Target: bacillithiol system redox-active protein YtxJ, from the DPANN group (possibly a single domain of it).

Target sequence: MFKEIPSLKEVLEESKGYPVLIYKHSATCGKSASAQREVESYMGHFGEDVYRLVVQTERPLSDEIAETLNVKHETPQLIGVSNSRLLFVLNHDGINKADIERIISRENI

Starting minibinder sequence: HYEKGIAVDENGNLLDVTIREKDGRLFVYIFKDGEWYRREARVERQLSPTELILQLENARLRVRITSSQ

Modelled complex:
Amino acid sequence: MFKEIPSLKEVLEESKGYPVLIYKHSATCGKSASAQREVESYMGHFGEDVYRLVVQTERPLSDEIAETLNVKHETPQLIGVSNSRLLFVLNHDGINKADIERIISRENI
Amino acid sequence: HYEKGIAVDENGNLLDVTIREKDGRLFVYIFKDGEWYRREARVERQLSPTELILQLENARLRVRITSSQ
């Protein structure tokens, strides 16, 4: 399910154990509804949670994430973090279940 | 809440792993060659408080736990 971000520091600390995902949602962007459905499909299929913020109500946090991870702000945007560092960024139509699964769940083990 | 460990697969390869329980299900996260892999697992055997055998879909791992969070 979607989770509220407690703080960026806590999310980065969690990322030392396993990849964590942050979804930036825009309440006014037409592509955000589609992106949110794709993230929800990923979460349901893999039983994972994703951190979400809504830019309209959480702009300082959105700015902090962009500055700290050195990521150009976009909406909708999905950010993967591992070991307190940027793992990947997917923007706009790039946010889809298949691409998220490809990045996180590789089969050659 | 998760536990870190070193795993040995059936071919003798060493893998850095994280074990996490979520909603009554067990997951193994494997960091290999700069990339993350996630697999559901079950405990096939507990050998000691810090050592266990995990069964994944297509792999079997012997894991020694090195830290807990």

Every structure and binding outcome here is a computed prediction, and nothing has been measured.

## Design 1: Asp9Ser and Phe27Ile

With Asp9Ser and Phe27Ile, the binder is predicted to bind better than the starting sequence. Position 9, in the binder's first strand, has no stable target contact either way. In the third strand, Phe27 grazes target Phe46, and the smaller Ile loses that touch. Elsewhere, binder Tyr37 gains a hydrogen bond to the backbone of target Asn108. The mutated residues' own contacts do not explain the gain, and neither can be credited alone. This design becomes the incumbent.

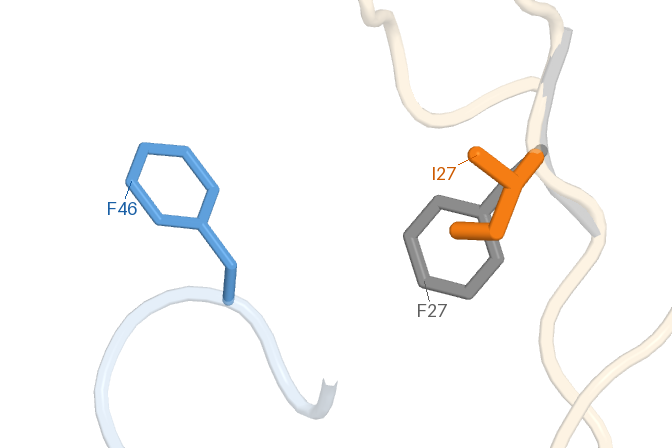
Phe27Ile beside target Phe46, with the old side chain in gray, the new one in orange and target residues in blue. In every panel, a dashed line is a polar contact in that particular model; a bond that most other predictions lack is treated as absent in the text.

## Design 2: Ala59Met

Ala59Met, in a binder loop, greatly strengthens predicted binding. Ala makes no lasting contact, while the longer Met just reaches Ile109, the target's last residue. The backbone of binder Arg38 and the side chain of Arg39 gain hydrogen bonds to target Ser105, though Arg39 stops packing against target Glu107. So light a hydrophobic touch seems too little for the effect, and Met may also help settle the target's tail against the binder. Met59 joins the incumbent.

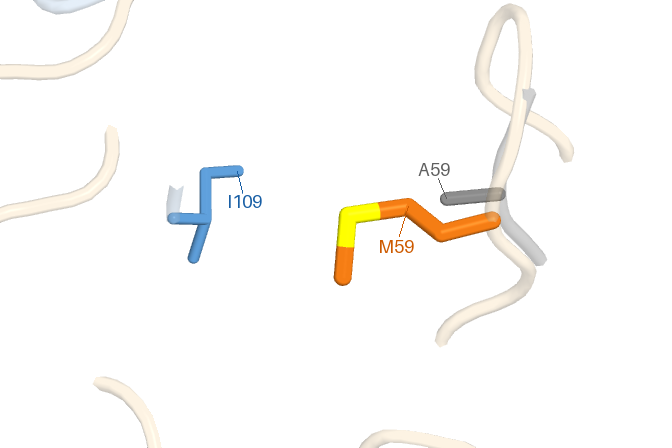
Ala59Met beside target Ile109.

## Design 3: Lys22Tyr and Lys32Gly

Predicted binding after Lys22Tyr and Lys32Gly is sharply reduced. In the binder's second strand, Lys22 forms a salt bridge with target Asp49 and a hydrogen bond to the Gly47 backbone. Tyr lies against the same stretch and hydrogen-bonds to Asp49, but has no charge to offer this acidic patch. Gly32 gives up a faint contact with target Ile109, and binder Arg20 and Tyr29 lose their polar links to target Glu48. Either the lost charge or a strand loosened by glycine could be responsible. The incumbent stays.

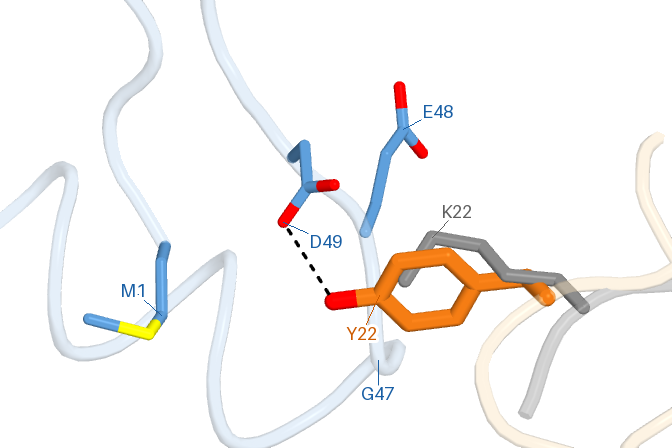
Lys22Tyr with target Met1, Gly47, Glu48 and Asp49.

## Design 4: Thr18Asn

The modelled interaction between the target and the Thr18Asn variant suffers. Thr18, in the binder's second strand, both packs against target Gly17 and hydrogen-bonds to its backbone. Asn keeps only the bond. Binder Tyr2 and Lys4 lose their bonds to the target backbone nearby, and new contacts from binder Arg25 to target His45 and Phe46 apparently do not compensate. The compact, branched Thr probably fits better against a glycine. The mutation is dropped.

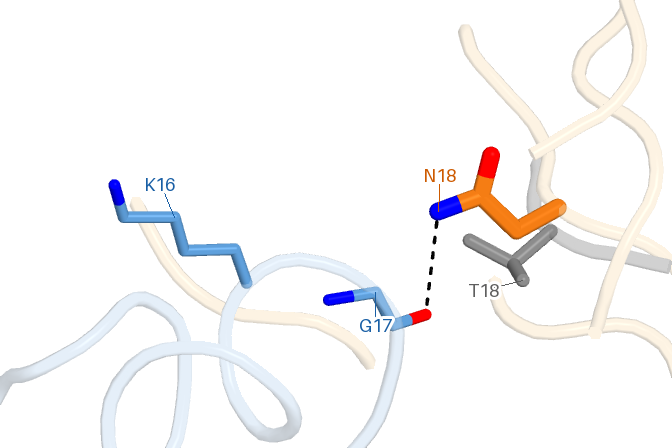
Thr18Asn with target Lys16 and Gly17.

## Design 5: Tyr2Asn and Tyr29Gly

With Tyr2Asn and Tyr29Gly, the binder is expected to bind far worse. In the incumbent, both tyrosines, on the first and third strands, pack against target Tyr18. Binder Tyr2 also hydrogen-bonds to the target's Gly17 backbone, and binder Tyr29 to target Glu48. The variant cannot be placed reliably, so its contacts are unknown. Stripping the aromatic cover from target Tyr18 is a plausible cause, but the mutations cannot be judged separately. Neither is kept.

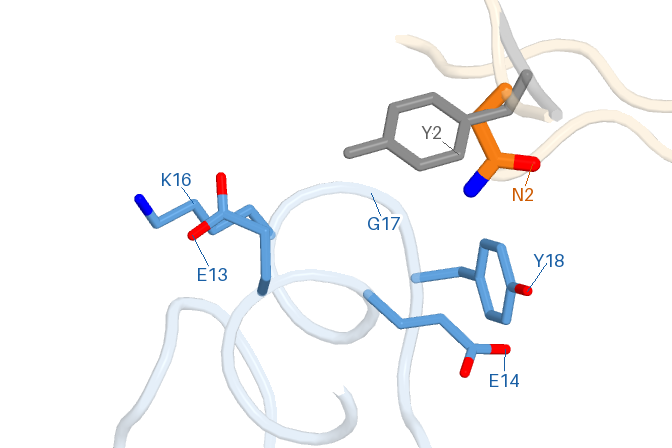
Tyr2Asn, laid onto the incumbent's pose, with target Glu13, Glu14, Lys16, Gly17 and Tyr18.

## Design 6: Arg38Val

Arg38Val, in the binder's fourth strand, greatly weakens predicted binding. Arg38 packs along target Phe46, hydrogen-bonds to its backbone and forms a salt bridge with Glu48. Val keeps the main-chain bond to target Ser105 and packs against Phe46 and Ile104, but supplies neither side-chain polar link. Hydrophobic packing alone seems a poor substitute for a long, charged group here. Arg38 stays.

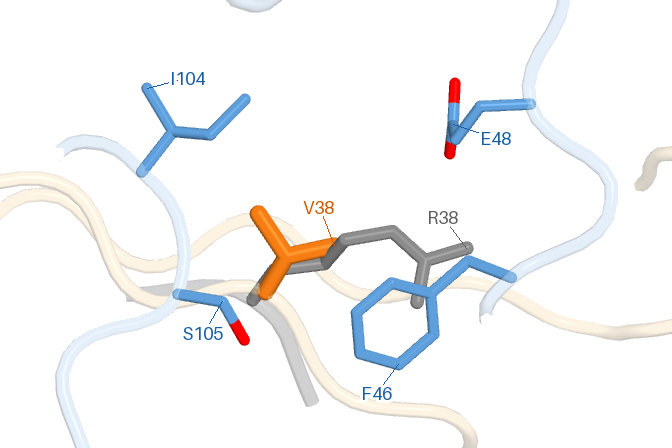
Arg38Val with target Phe46, Glu48, Ile104 and Ser105.

## Design 7: Arg39Lys

Computed binding after Arg39Lys is reduced. From the binder's fourth strand, Arg39 hydrogen-bonds to target Ser105 and the backbone of Arg106 and Glu107, and packs against Ile109. Of these, Lys retains only the Glu107 bond, and the neighboring binder residues rearrange their bonds to the tail. Since the charge is unchanged, the likely difference is arginine's broad guanidinium group, which can donate hydrogen bonds in several directions. The incumbent is retained.

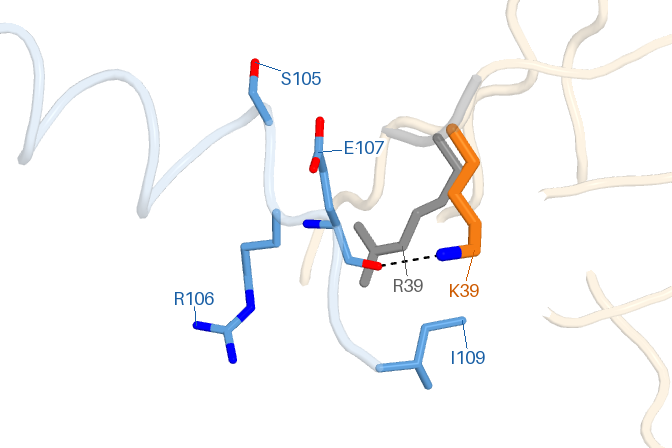
Arg39Lys with target Ser105, Arg106, Glu107 and Ile109.

## Design 8: Met59Arg

The predicted interaction between the target and the Met59Arg variant suffers badly. Like Met, Arg only brushes target Ile109 from the binder loop, so the direct contact explains little. However, binder Trp36 loses its main-chain bond with target Arg106, and binder Arg39 its bond to target Ser105. A charged group here may disturb how the tail lies. Met59 remains.

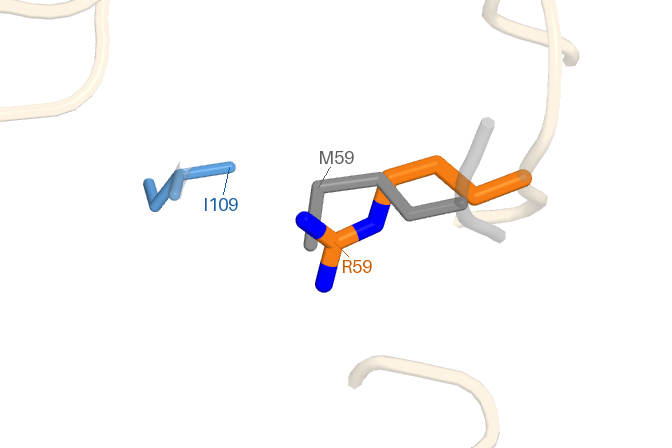
Met59Arg beside target Ile109.

## Design 9: Tyr37Phe and Arg38Lys

With Tyr37Phe and Arg38Lys, both in the fourth strand, the binder ends up far worse in predicted binding. Phe37 still packs against target Arg106, Asn108 and Ile109, but without a hydroxyl it loses the bond to the Asn108 backbone. Lys38 preserves the salt bridge with target Glu48, yet loses the bonds to Phe46 and Ser105. Ring and charge alone appear insufficient, although the loss cannot be divided between the mutations. Both are discarded.

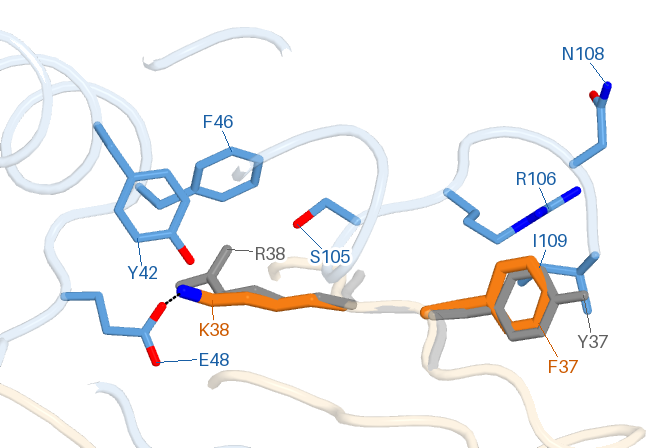
Tyr37Phe and Arg38Lys with target Tyr42, Phe46, Glu48, Ser105, Arg106, Asn108 and Ile109.

## Design 10: Tyr2Ile and Arg20Phe

Tyr2Ile and Arg20Phe together greatly weaken modelled binding. In the incumbent, binder Tyr2 hydrogen-bonds to the target's Gly17 backbone, while Arg20, on the second strand, forms a salt bridge with target Glu48. Both rest against target Tyr18. No dependable pose emerges for the variant. Ile and Phe could offer packing but neither polar link, which may account for the result. The incumbent holds.

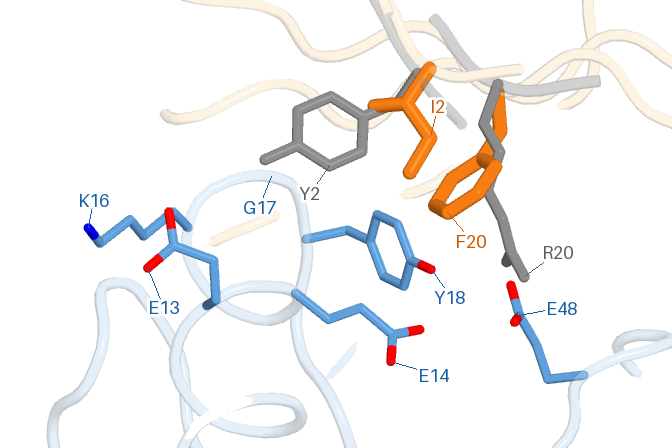
Tyr2Ile and Arg20Phe, laid onto the incumbent's pose, with target Glu13, Glu14, Lys16, Gly17, Tyr18 and Glu48.

## Design 11: Thr18Asn and Arg38His

Predicted binding after Thr18Asn and Arg38His is greatly reduced. The pose is too uncertain to read new contacts. Thr18Asn is already unfavorable alone, and the larger drop suggests a further cost from His38. Shorter than Arg and mostly neutral, His is poorly suited to reaching the target's Phe46 backbone while pairing with Glu48. Neither mutation is carried forward.

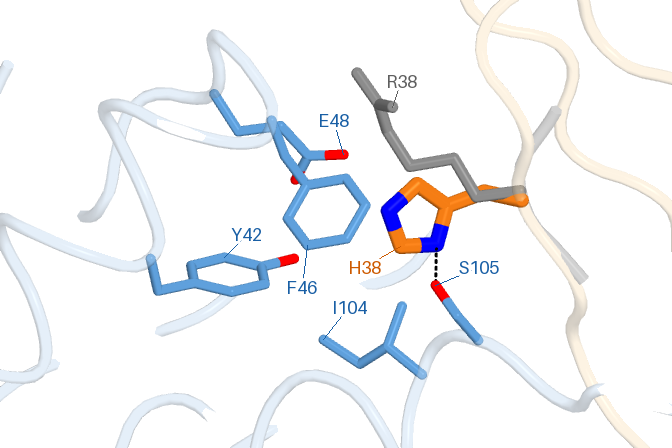
Arg38His with target Tyr42, Phe46, Glu48, Ile104 and Ser105.

## Design 12: Asn13Gln and Asp16Asn

The computed interaction between the target and the variant carrying Asn13Gln and Asp16Asn benefits. Both positions lie in the binder's second strand and previously had no stable target contact. The longer Gln13 now skims target Ile109, while Asn16 removes a negative charge and still makes no contact. Binder Trp36 adds packing against target Ile104. These small changes do not clearly explain the gain or assign it to one mutation. This design is the new incumbent.

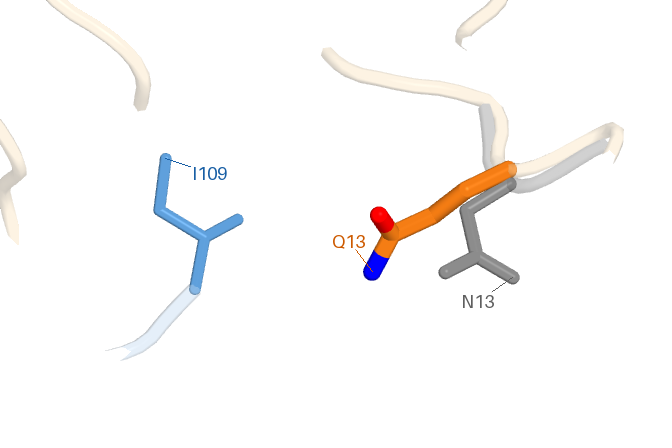
Asn13Gln beside target Ile109.

## Design 13: Thr18Asn

As for Thr18Asn on the updated incumbent, the binder is predicted to bind worse. Asn again keeps the hydrogen bond to target Gly17 without the packing. Binder Tyr2 and Lys4 again lose their bonds to the target backbone, while binder Arg25 gains contacts around target Phe46. The repeated pattern suggests that Thr helps seat this edge of the interface, and it is kept.

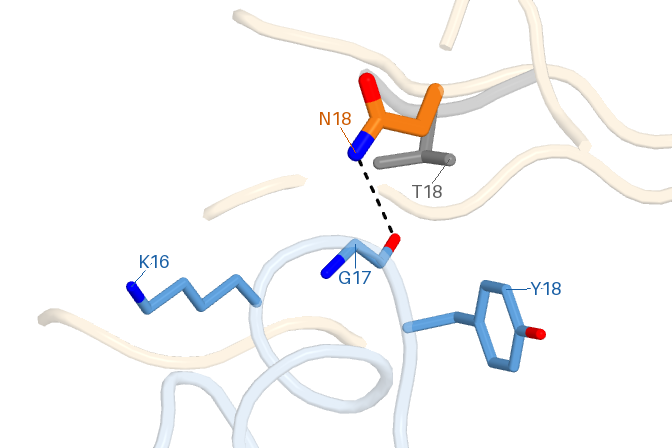
Thr18Asn with target Lys16, Gly17 and Tyr18.

## Design 14: Pro49Glu and Gln69Asn

Pro49Glu and Gln69Asn leave predicted binding about as it is. Binder loop position 49 has no steady contact with either side chain. Gln69, at the end of the binder's last strand, glances off target Glu13, and the shorter Asn loses that touch. Both sites appear peripheral, and the incumbent is unchanged.

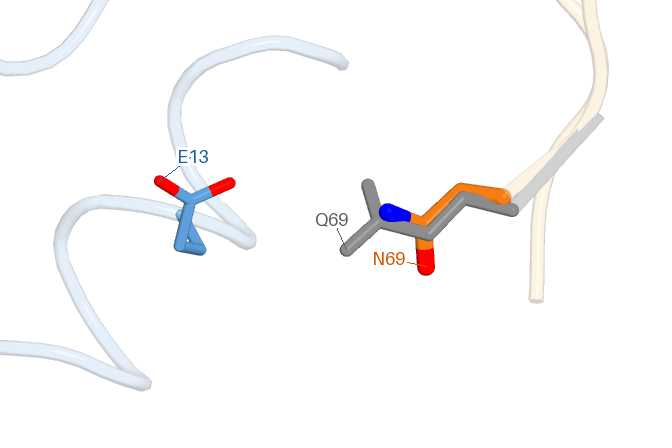
Gln69Asn beside target Glu13.

## Design 15: Gln13Ser and Arg39Glu

Modelled binding after Gln13Ser and Arg39Glu falls steeply. Ser13 no longer reaches target Ile109. Glu39 trades arginine's bonds to target Ser105, Arg106 and Glu107 for bonds to the backbone of Asn108 and Ile109. Binder Trp36 and Tyr37 lose hydrogen bonds too. Replacing a positive donor with a negative acceptor probably repositions the tail, consistent with the cost of Arg39Lys, though Ser13 may contribute. Both mutations are dropped.

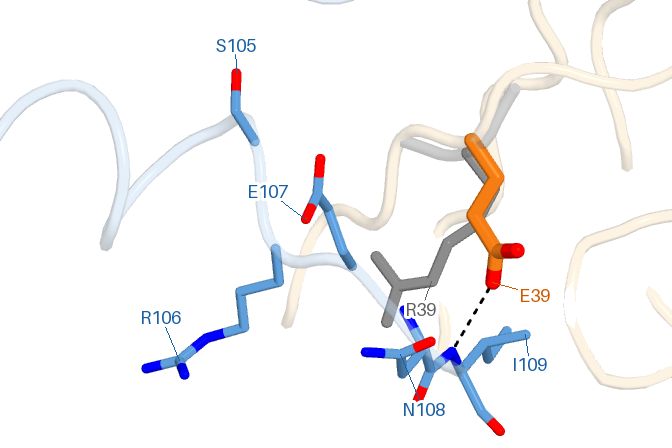
Arg39Glu with target Ser105, Arg106, Glu107, Asn108 and Ile109.

## Design 16: Met59Arg and Ser68Ala

The predicted interaction between the target and the variant with Met59Arg and Ser68Ala suffers heavily. Met59 packs against target Ile109 in this incumbent, and Arg does too, adding a bond to its backbone. Yet binder Trp36 and Tyr37 lose their bonds to target Arg106 and Asn108. Position 68, in the binder's last strand, makes no stable contact either way. Given its earlier result alone, Met59Arg is the likelier cause. The incumbent stays.

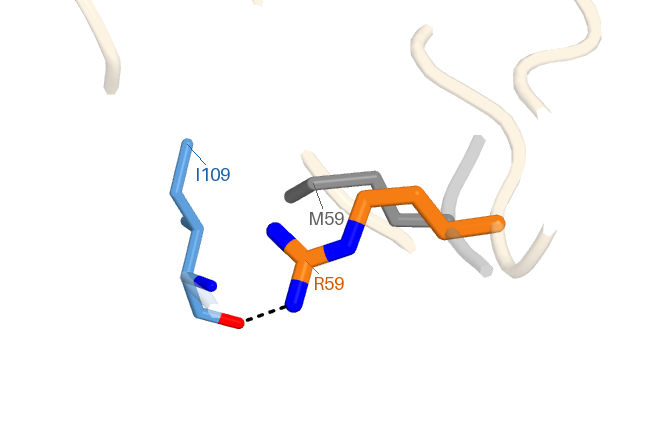
Met59Arg beside target Ile109.

## Design 17: Gln69His

With Gln69His, the binder is expected to bind about as well as before. His loses the marginal contact that Gln makes with target Glu13. As with Asn at this terminal position, the loss seems to matter little. The incumbent keeps Gln69.

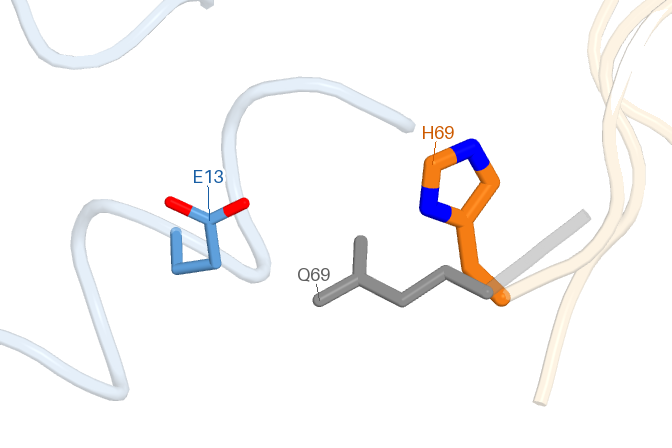
Gln69His beside target Glu13.

## Design 18: Trp36Leu

Trp36Leu, in the binder's fourth strand, greatly weakens computed binding. Trp36 spans target Tyr18, Pro19, Ser82, Leu87 and Ile104, and hydrogen-bonds to Ser82. Leu keeps the main-chain bond with target Arg106 but packs only against Pro19 and Ile104. The site appears to need the breadth of the indole ring, and perhaps its NH donor. Trp36 is retained.

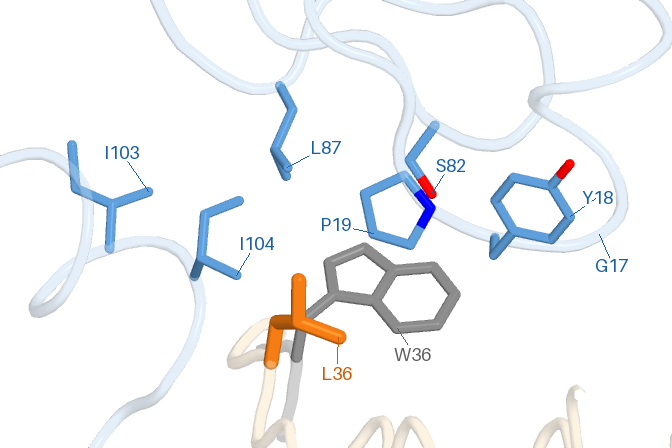
Trp36Leu with target Gly17, Tyr18, Pro19, Ser82, Leu87, Ile103 and Ile104.

## Final design

Design 12 is the best overall, carrying Asp9Ser, Asn13Gln, Asp16Asn, Phe27Ile and Ala59Met. It is predicted to bind far better than the starting sequence, with a confidently modelled interface.

Final sequence: HYEKGIAVSENGQLLNVTIREKDGRLIVYIFKDGEWYRREARVERQLSPTELILQLENMRLRVRITSSQ

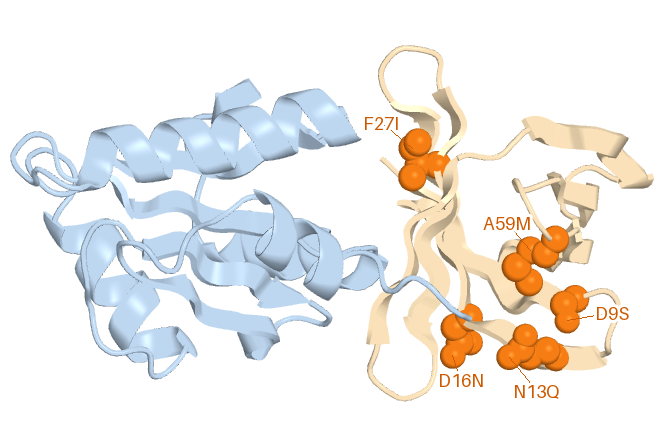
The final complex, with the target in pale blue, the binder in pale orange and side chains that differ from the start as orange spheres.

## What the target wants

The predictions favor an intact fourth strand in the binder. Trp36 covers the largely hydrophobic patch around target Pro19, Leu87 and Ile104. Arg38 links target Phe46 and Glu48, and Arg39 hydrogen-bonds along the tail from Ser105 to Glu107. Tyr37 and Glu35 also engage the tail, though their separate contributions are untested. At binder position 59, beside target Ile109, the long, nonpolar Met is preferred to Ala or Arg.

Around target Gly17 and Tyr18, the predictions favor side chains that both pack and hydrogen-bond: binder Thr18, Tyr2 and Tyr29. Binder Arg20 and Lys22 supply positive charge to target Glu48 and Asp49. Of these binder positions, only Thr18 is tested alone.

The predictions argue against shrinking Trp36, replacing Arg38 or Arg39 even with Lys, placing Arg at position 59, or trading polar links for packing alone. Binder positions 49 and 69 look tolerant, while the favorable mutations all lie at or beyond the rim of the interface and leave its central residues in place.